# A nanobody against a DUF2283 domain-containing protein from Actinomycetes

Target sequence: MRVTFDAEDNVGYIHFVEEPMPDRSARRIVAEDERGSAVVLDFDGEGRLIGVELLSARRQLHPDLLGTADRVG

Starting nanobody, numbered sequentially along the chain: QVQLVESGGGLVQAGGSLTLSCVASGRTRHVYGYGWFRQAPGKEREFVAAINWLRDTTNYADSVKGRFTISRDDAKNTVYLQMNSLKPEETAVYYCAAAKGLTYGREAPEYAYWGQGTQVTVSS

Structure prediction before any mutation:
């Protein structure tokens, strides 16, 4: 399990599987936190969970988890 | 860290058609929405069309419904605006914009990234 963080755009991603990144047309479930920011669950073509995207990472991820994330931006 | 480049503008006669393209580059995986806005000389920037595939929505200004179509090619990081039956009053600079997350797409402040624009001139 690998966490990545784009600090410039404030986007986090939790990778449950190693590469590749999911097809953007693939199945997804969108949740909205109490402040209106998205949490996107990504699934492969067979309906299996492969990752979670956090579109307001500094608020949506615990600081300890964020602090250990690989920086990608 | 997202750059947007518009193309496809130019001179067209009234009743004609143009297709605008907007190519996104940089770190684009978090981009879930594109919008087109336009600004005519002496007027405020106005909304034209938006697409958001996190919401699975398209939106159009009332003045362009039925004539303009927004679409995307995710593999190319490109969004298109097909403009048919163009009118002289649609002469403007057209801007592409991109957003992350859950946007309705009608309001300029929803967009974090903007292109420099492409000129469309519709002659009578």
């Amino acid at each position: 399990m690998r966490v990545t963080f784009d600090a410039e755009d404030n986007v986090g991603y939790i990778h449950f599987v190693e590469e590749p990144m999911p097809d953007r047309s693939a199945r997804r479930i969108v949740a909205e936190d109490e402040r209106g920011s998205a949490v996107v669950l990504d699934f492969d073509g067979e309906g299996r969970l492969i990752g979670v995207e956090l579109l307001s990472a500094r608020r949506q991820l615990h600081p300890d988890l964020l602090g250990t994330a690989d920086r990608v931006g | 860290q997202v750059q947007l480049v518009e193309s496809g503008g130019g001179l067209v006669q009234a009743g004609g058609s143009l297709t605008l393209s907007c190519v996104a580059s940089g770190r684009t995986r978090h981009v879930y929405g594109y919008g087109w806005f336009r600004q005519a000389p002496g007027k405020e920037r106005e909304f034209v069309a938006a697409i958001n595939w996190l919401r699975d929505t398209t939106n159009y200004a009332d003045s362009v419904k039925g004539r303009f179509t927004i679409s995307r090619d995710d593999a190319k990081n490109t969004v298109y605006l097909q403009m048919n039956s163009l009118k002289p009053e649609e002469t403007a600079v057209y801007y592409c914009a991109a957003a992350k997350g859950l946007t309705y797409g009608r309001e300029a402040p929803e967009y974090a990234y903007w292109g420099q624009g492409t000129q469309v001139t519709v002659s009578s």

All structures and binding outcomes here were computed, and none was measured.

## CDR1 and CDR3

Step 1 made the replacement R29→N in the binder's CDR1. R29 had rested against target M21 and hydrogen-bonded to the backbone of target P22. Per the model, binding moved downward relative to the reference, meaning the best design so far, here the starting nanobody. The variant could not be placed reliably on the target. Asparagine is shorter than arginine and uncharged, but whether reach, charge or loop shape mattered was unresolved.

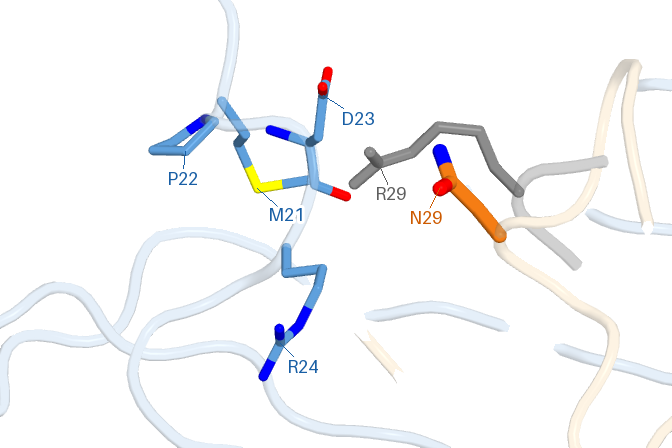
R29→N beside target M21, P22, D23 and R24, with the old side chain gray, the new one orange and target residues blue. Each close-up shows one of several predicted models, with close polar atoms joined by dashes; the text counts only contacts that most of the models share.

Step 2 tried L102→F in CDR3, where leucine had lain against target E32 and A38. The replacement was predicted to disfavor binding. No dependable complex emerged, so it was only an inference that the larger, rigid ring fitted this surface poorly.

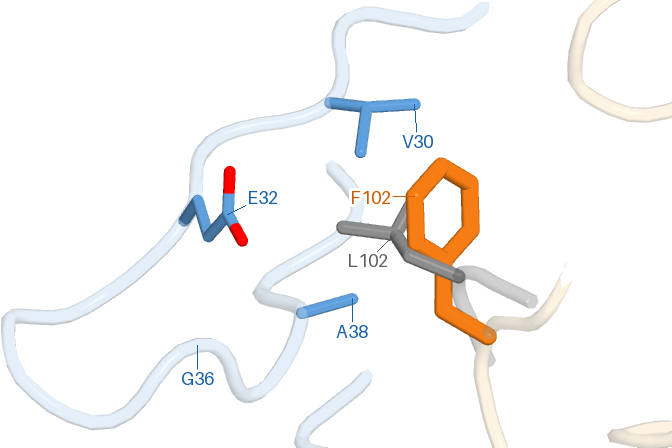
L102→F laid onto the reference pose, near target V30, E32, G36 and A38.

Step 3 examined L102→A, at the same contact with target E32 and A38. The predicted call was reduced binding. The new contacts were uncertain, though alanine's single methyl group probably could not cover the surface that leucine had.

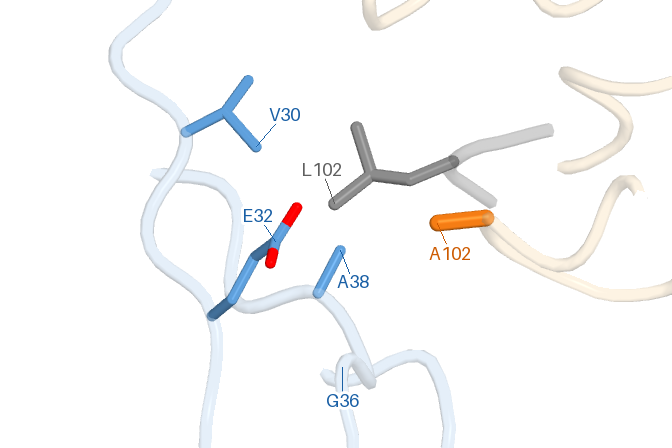
L102→A near target V30, E32, G36 and A38.

Step 4 combined R27→H, T28→D and R29→V in CDR1. R27 had formed a salt bridge with target D6 and touched V72, T28 had made a backbone hydrogen bond to target R24, and R29 had met target M21 and P22. Bearing these replacements, the binder was predicted to bind less strongly. Its placement was unresolved. Removing two positive charges and adding a negative one may have suited the acidic target surface poorly, but no single replacement could be blamed.

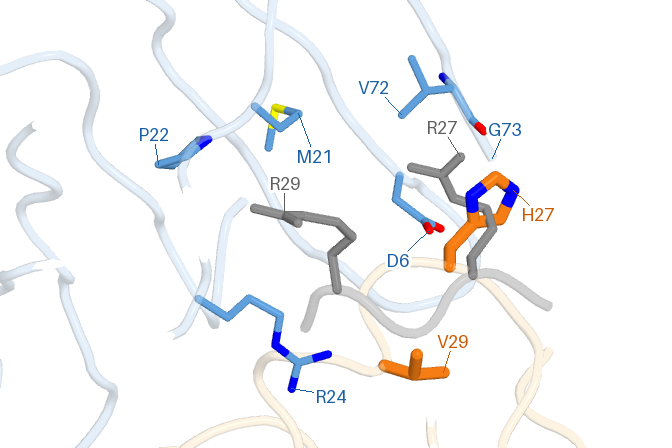
R29→V and R27→H laid onto the reference pose, near target D6, M21, P22, R24 and V72.

Step 5 introduced L102→K at the leucine facing target E32 and A38. In the prediction, the change seemed to hurt. Lysine might have paired with the glutamate, but there was no trustworthy structure to show it. With aromatic, small and charged replacements all faring worse, this reference appeared to prefer a medium-sized aliphatic side chain here.

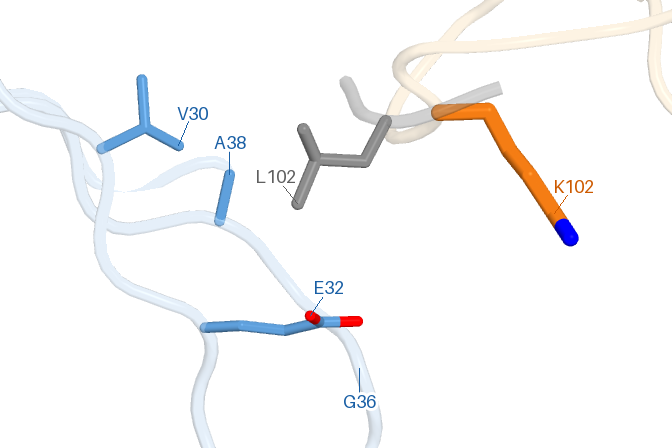
L102→K laid onto the reference pose, near target V30, E32, G36 and A38.

Step 6 made R29→K, H30→L and V31→D in CDR1. R29 had contacted target M21 and P22, H30 had hydrogen-bonded to target D9 while touching D9 and V11, and V31 had made a backbone hydrogen bond to target R24. Given these replacements, the binder was expected to bind worse. The model settled on no clear arrangement. Leucine's inability to make histidine's hydrogen bond was one possible cause, and the added negative charge another.

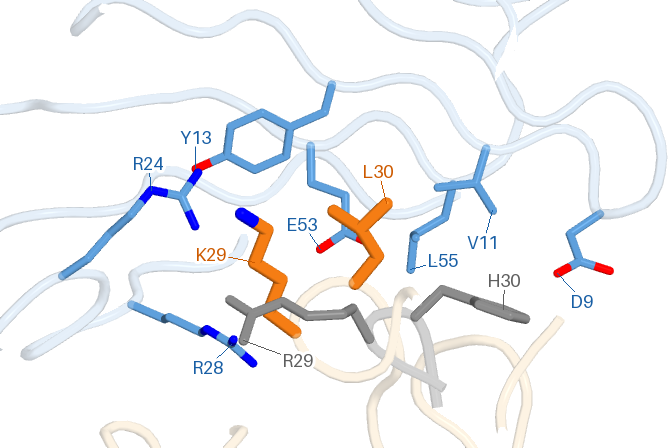
R29→K and H30→L with target residues including D9, V11, Y13 and R24.

Step 7 joined R29→L and Y34→M in CDR1 with E107→L in CDR3. Only R29 had touched the target steadily, at M21 and P22. Modelled binding fell relative to the reference. With the bound geometry uncertain, contacts offered no explanation, and any of the three might have altered the loops.

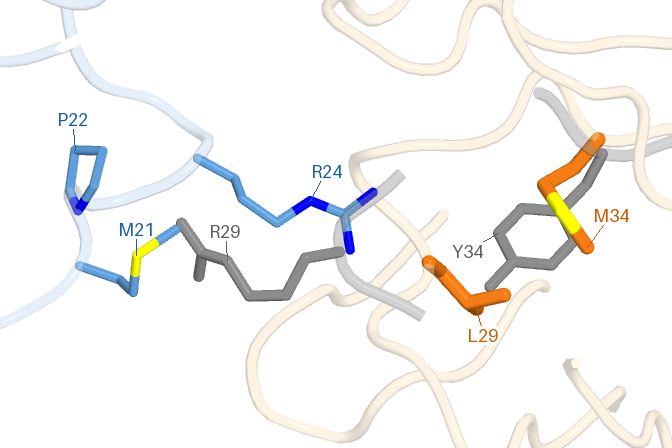
R29→L and Y34→M laid onto the reference pose, with target M21, P22 and R24.

Step 8 combined R27→Q and R29→H in CDR1 with Y113→W in CDR3. The arginines had contacted target D6, V72, M21 and P22, and Y113 had hydrogen-bonded to target D9. Together, the replacements disfavored binding in the model. New contacts could not be assigned. Glutamine lacks arginine's charge and tryptophan lacks tyrosine's hydroxyl, so the hold on both target aspartates may have suffered. The starting design remained the reference.

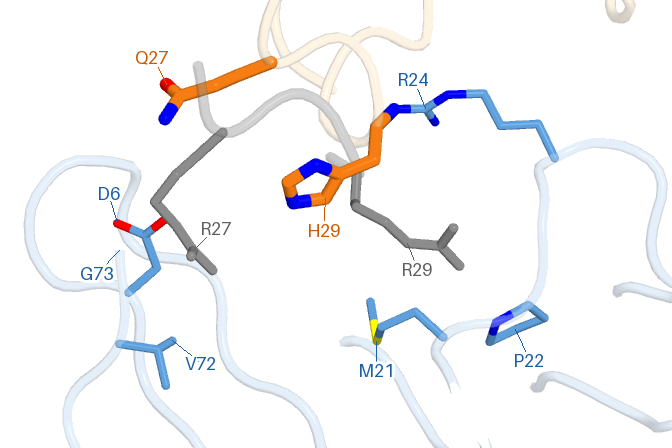
R29→H and R27→Q near target D6, M21, P22, R24 and V72.

## CDR2 and the target strand from R28 to E32

Step 9 examined R55→K in CDR2, where arginine had made no lasting target contact. The predicted call was enhanced binding, and the variant became the reference. K55 formed a salt bridge with target E32. Since both side chains are positive, the gain probably came from lysine placing its charge more suitably. Binder R29 meanwhile lost its contacts with target M21 and P22, suggesting that these were dispensable.

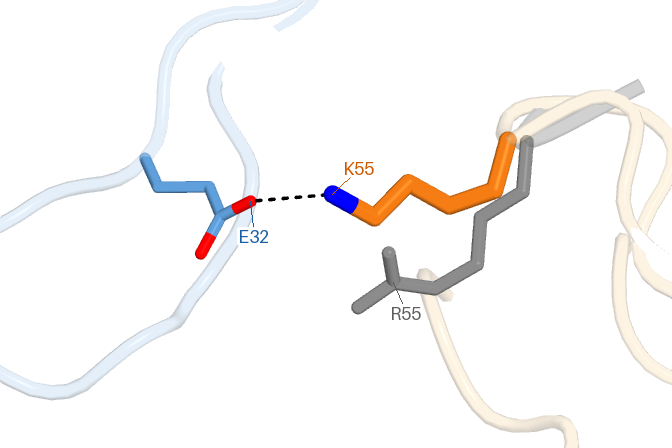
R55→K beside target E32.

Step 10 made W53→L in CDR2 of this new reference, in which tryptophan only grazed target R28. With leucine there, the binder was predicted to bind less strongly, so W53 stayed. L53 brushed target R24. Binder Q1 gained packing and a hydrogen bond with target E8, and binder Y32 met target V40. However, binder H30 lost its hydrogen bond and packing with target D9, and binder L54 left target V40. These indirect losses may have outweighed the gains.

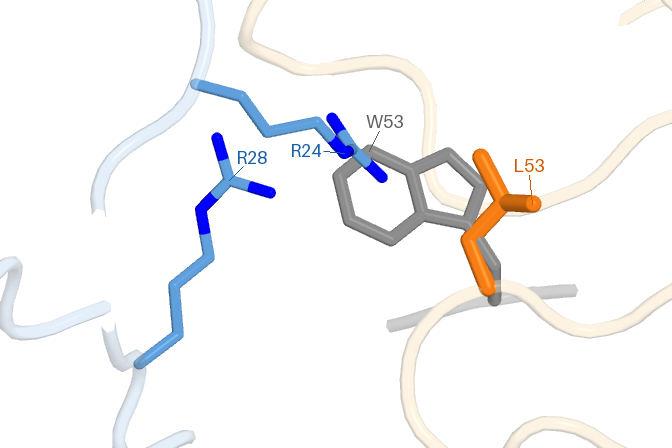
W53→L near target R24 and R28.

## The target's acidic patch and the surface around its L55

Step 11 tried R27→K in CDR1, where arginine now formed salt bridges with target D6 and E8. The change seemed to hurt predicted binding and was dropped. No reliable picture of the complex resulted. Positive charge alone appeared insufficient, perhaps because arginine's broad guanidinium group can span neighboring carboxylates more readily than lysine's amine.

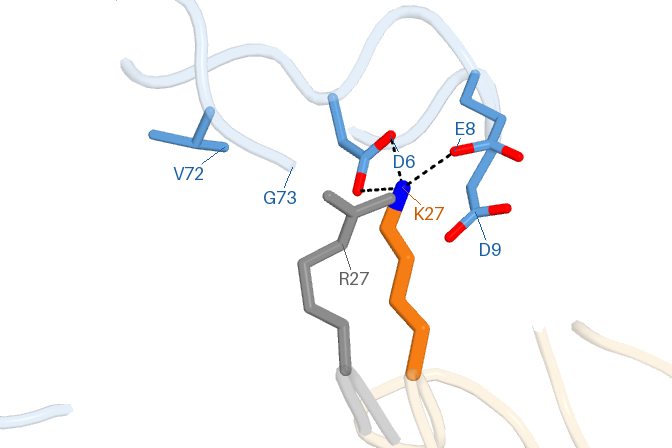
R27→K near target D6, E8, D9, V72 and G73.

Step 12 introduced K100→W in CDR3. Lysine had hydrogen-bonded to the backbone of target D9 and L55 and lain against L55. Given tryptophan, the binder was expected to bind worse, and K100 stayed. The variant's position on the target was uncertain. A bulky indole probably could not imitate a flexible amine reaching two separate stretches of backbone.

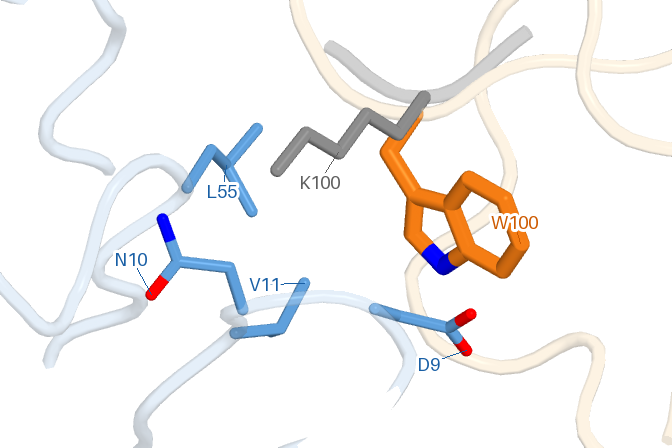
K100→W near target D9, N10, V11 and L55.

Step 13 combined G101→Y, Y104→N and A112→D in CDR3. G101 had made only glancing contact with target L55, and the other two had no steady partners. Per the model, binding moved upward, and all three replacements entered the reference alongside K55.

Y101 spread across target V30, E32, S37, A38 and L55 and hydrogen-bonded to E32, while N104 and D112 made no steady contacts. The binder also shifted: its R27, H30 and Y32 gained packing against target E8, D6 and L55, respectively. Binder L54 left target V30, and binder L102 left target E32 and A38. A ring covering nonpolar surface while offering a hydrogen bond was a plausible source of the gain, but Y101 was never tested alone.

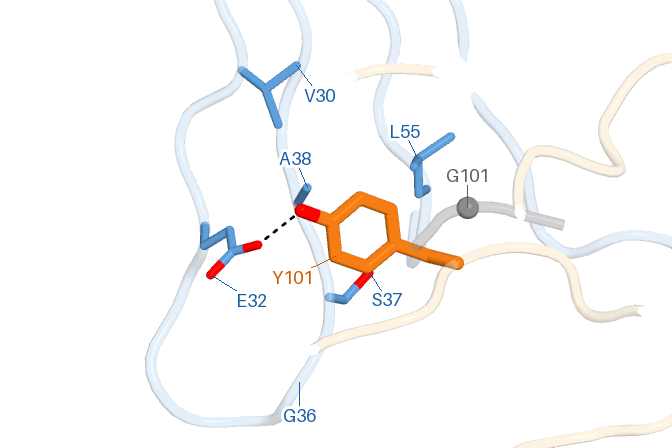
G101→Y among target V30, E32, G36, S37, A38 and L55.

## CDR2 around target R28

Step 14 applied W53→L to the reference with the altered CDR3, where tryptophan still made only faint contact with target R28. The replacement was predicted to favor binding and was carried forward. L53 made a backbone hydrogen bond to target R28. The same replacement had fared worse in step 10, so its value depended on the surrounding design. In the shifted complex, a smaller side chain may have let the backbone approach the target strand.

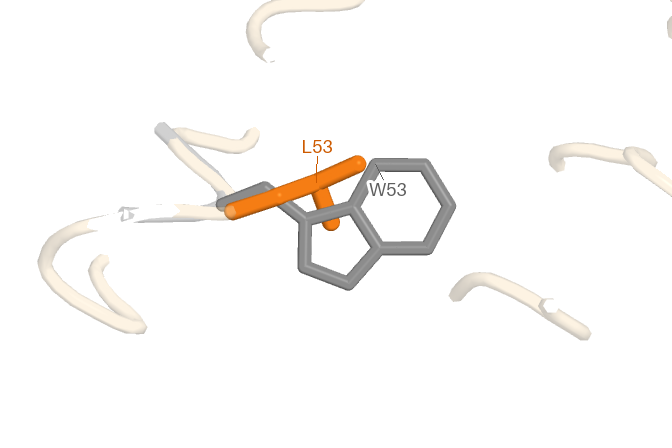
W53→L, with no target residue close enough to be drawn.

Step 15 examined the neighboring L54→V, where leucine had also made a backbone hydrogen bond to target R28. The predicted call was greatly reduced binding, and L54 stayed. V54 lay against target V30 instead of making that bond. Binder Q1 gained contacts with target E8 and D9, and binder Y32 with target R28. However, binder R27 lost its packing against target E8 and its salt bridge with D9, and binder H30 left target D6. Valine branches close to the backbone and may have repositioned CDR2, with effects reaching CDR1.

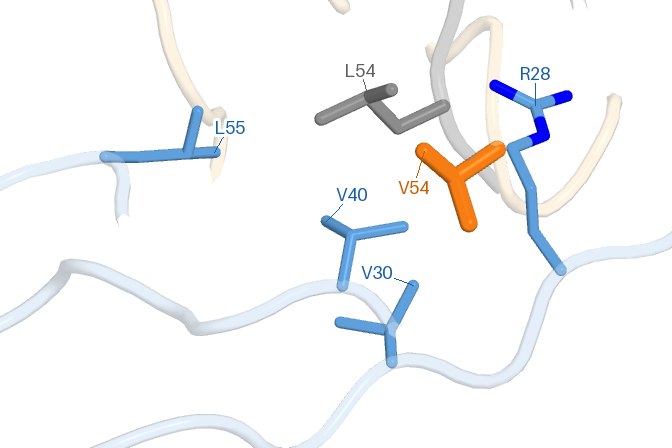
L54→V near target R28, V30, V40 and L55.

Step 16 made L53→F, at the other leucine with a backbone hydrogen bond to target R28. Bearing phenylalanine, the binder was computed to bind less strongly, and L53 stayed. F53 scarcely reached target R28, which also lost its backbone hydrogen bond with binder L54 and its salt bridge with binder D56. As with tryptophan in this setting, an aromatic ring may have hindered the loop's close approach.

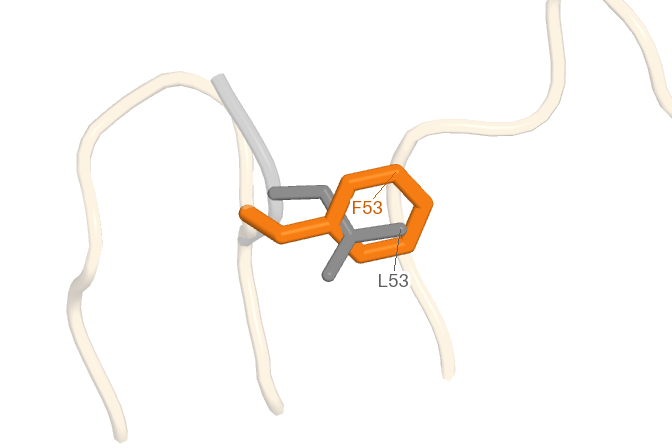
L53→F, with no target residue near enough to be shown.

## What the target wants from a binder

The best design was that of step 14, carrying W53→L, R55→K, G101→Y, Y104→N and A112→D. It was predicted to bind far better than the start, and its interface was modelled with confidence.

Its sequence: QVQLVESGGGLVQAGGSLTLSCVASGRTRHVYGYGWFRQAPGKEREFVAAINLLKDTTNYADSVKGRFTISRDDAKNTVYLQMNSLKPEETAVYYCAAAKYLTNGREAPEYDYWGQGTQVTVSS

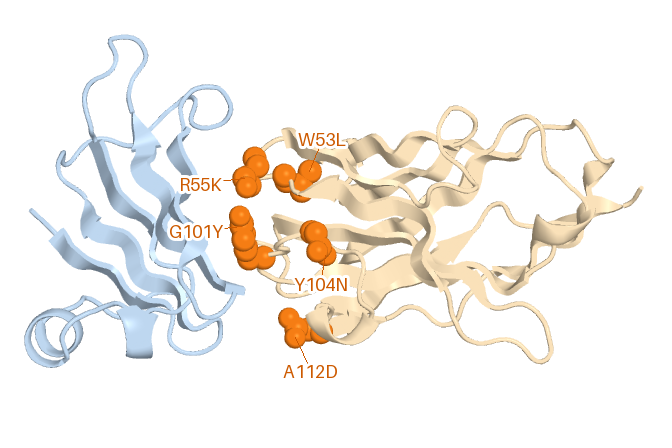
The whole final complex, with the target pale blue, the binder pale orange and side chains that differ from the start as orange spheres.

At the target's acidic D6, E8 and D9, the predictions favored arginine at binder position 27, supported by H30 and its hydrogen bond to D9. They also favored the slender K100, which reached the backbone of target D9 and L55. Binder Y32 hydrogen-bonded to target E53 and lay against L55, although it was never varied.

Along the target strand, the predictions favored leucines at binder positions 53 and 54, both making backbone hydrogen bonds to target R28, and lysine at 55 opposite target E32. Binder D56, also never varied, added a salt bridge to target R28. The favored CDR3, with its three replacements taken together, laid Y101 across target V30, E32, A38 and L55 and set T103 against target G36.

The predictions argued against lysine at binder position 27, tryptophan at 100 and especially valine at 54. Aromatic residues at 53 were disfavored once CDR3 had changed, though tryptophan had beaten leucine before. In the starting design, every variant that replaced R29 or L102 fared worse, yet both residues lost their contacts in better designs, so these preferences might not carry over to a different pose.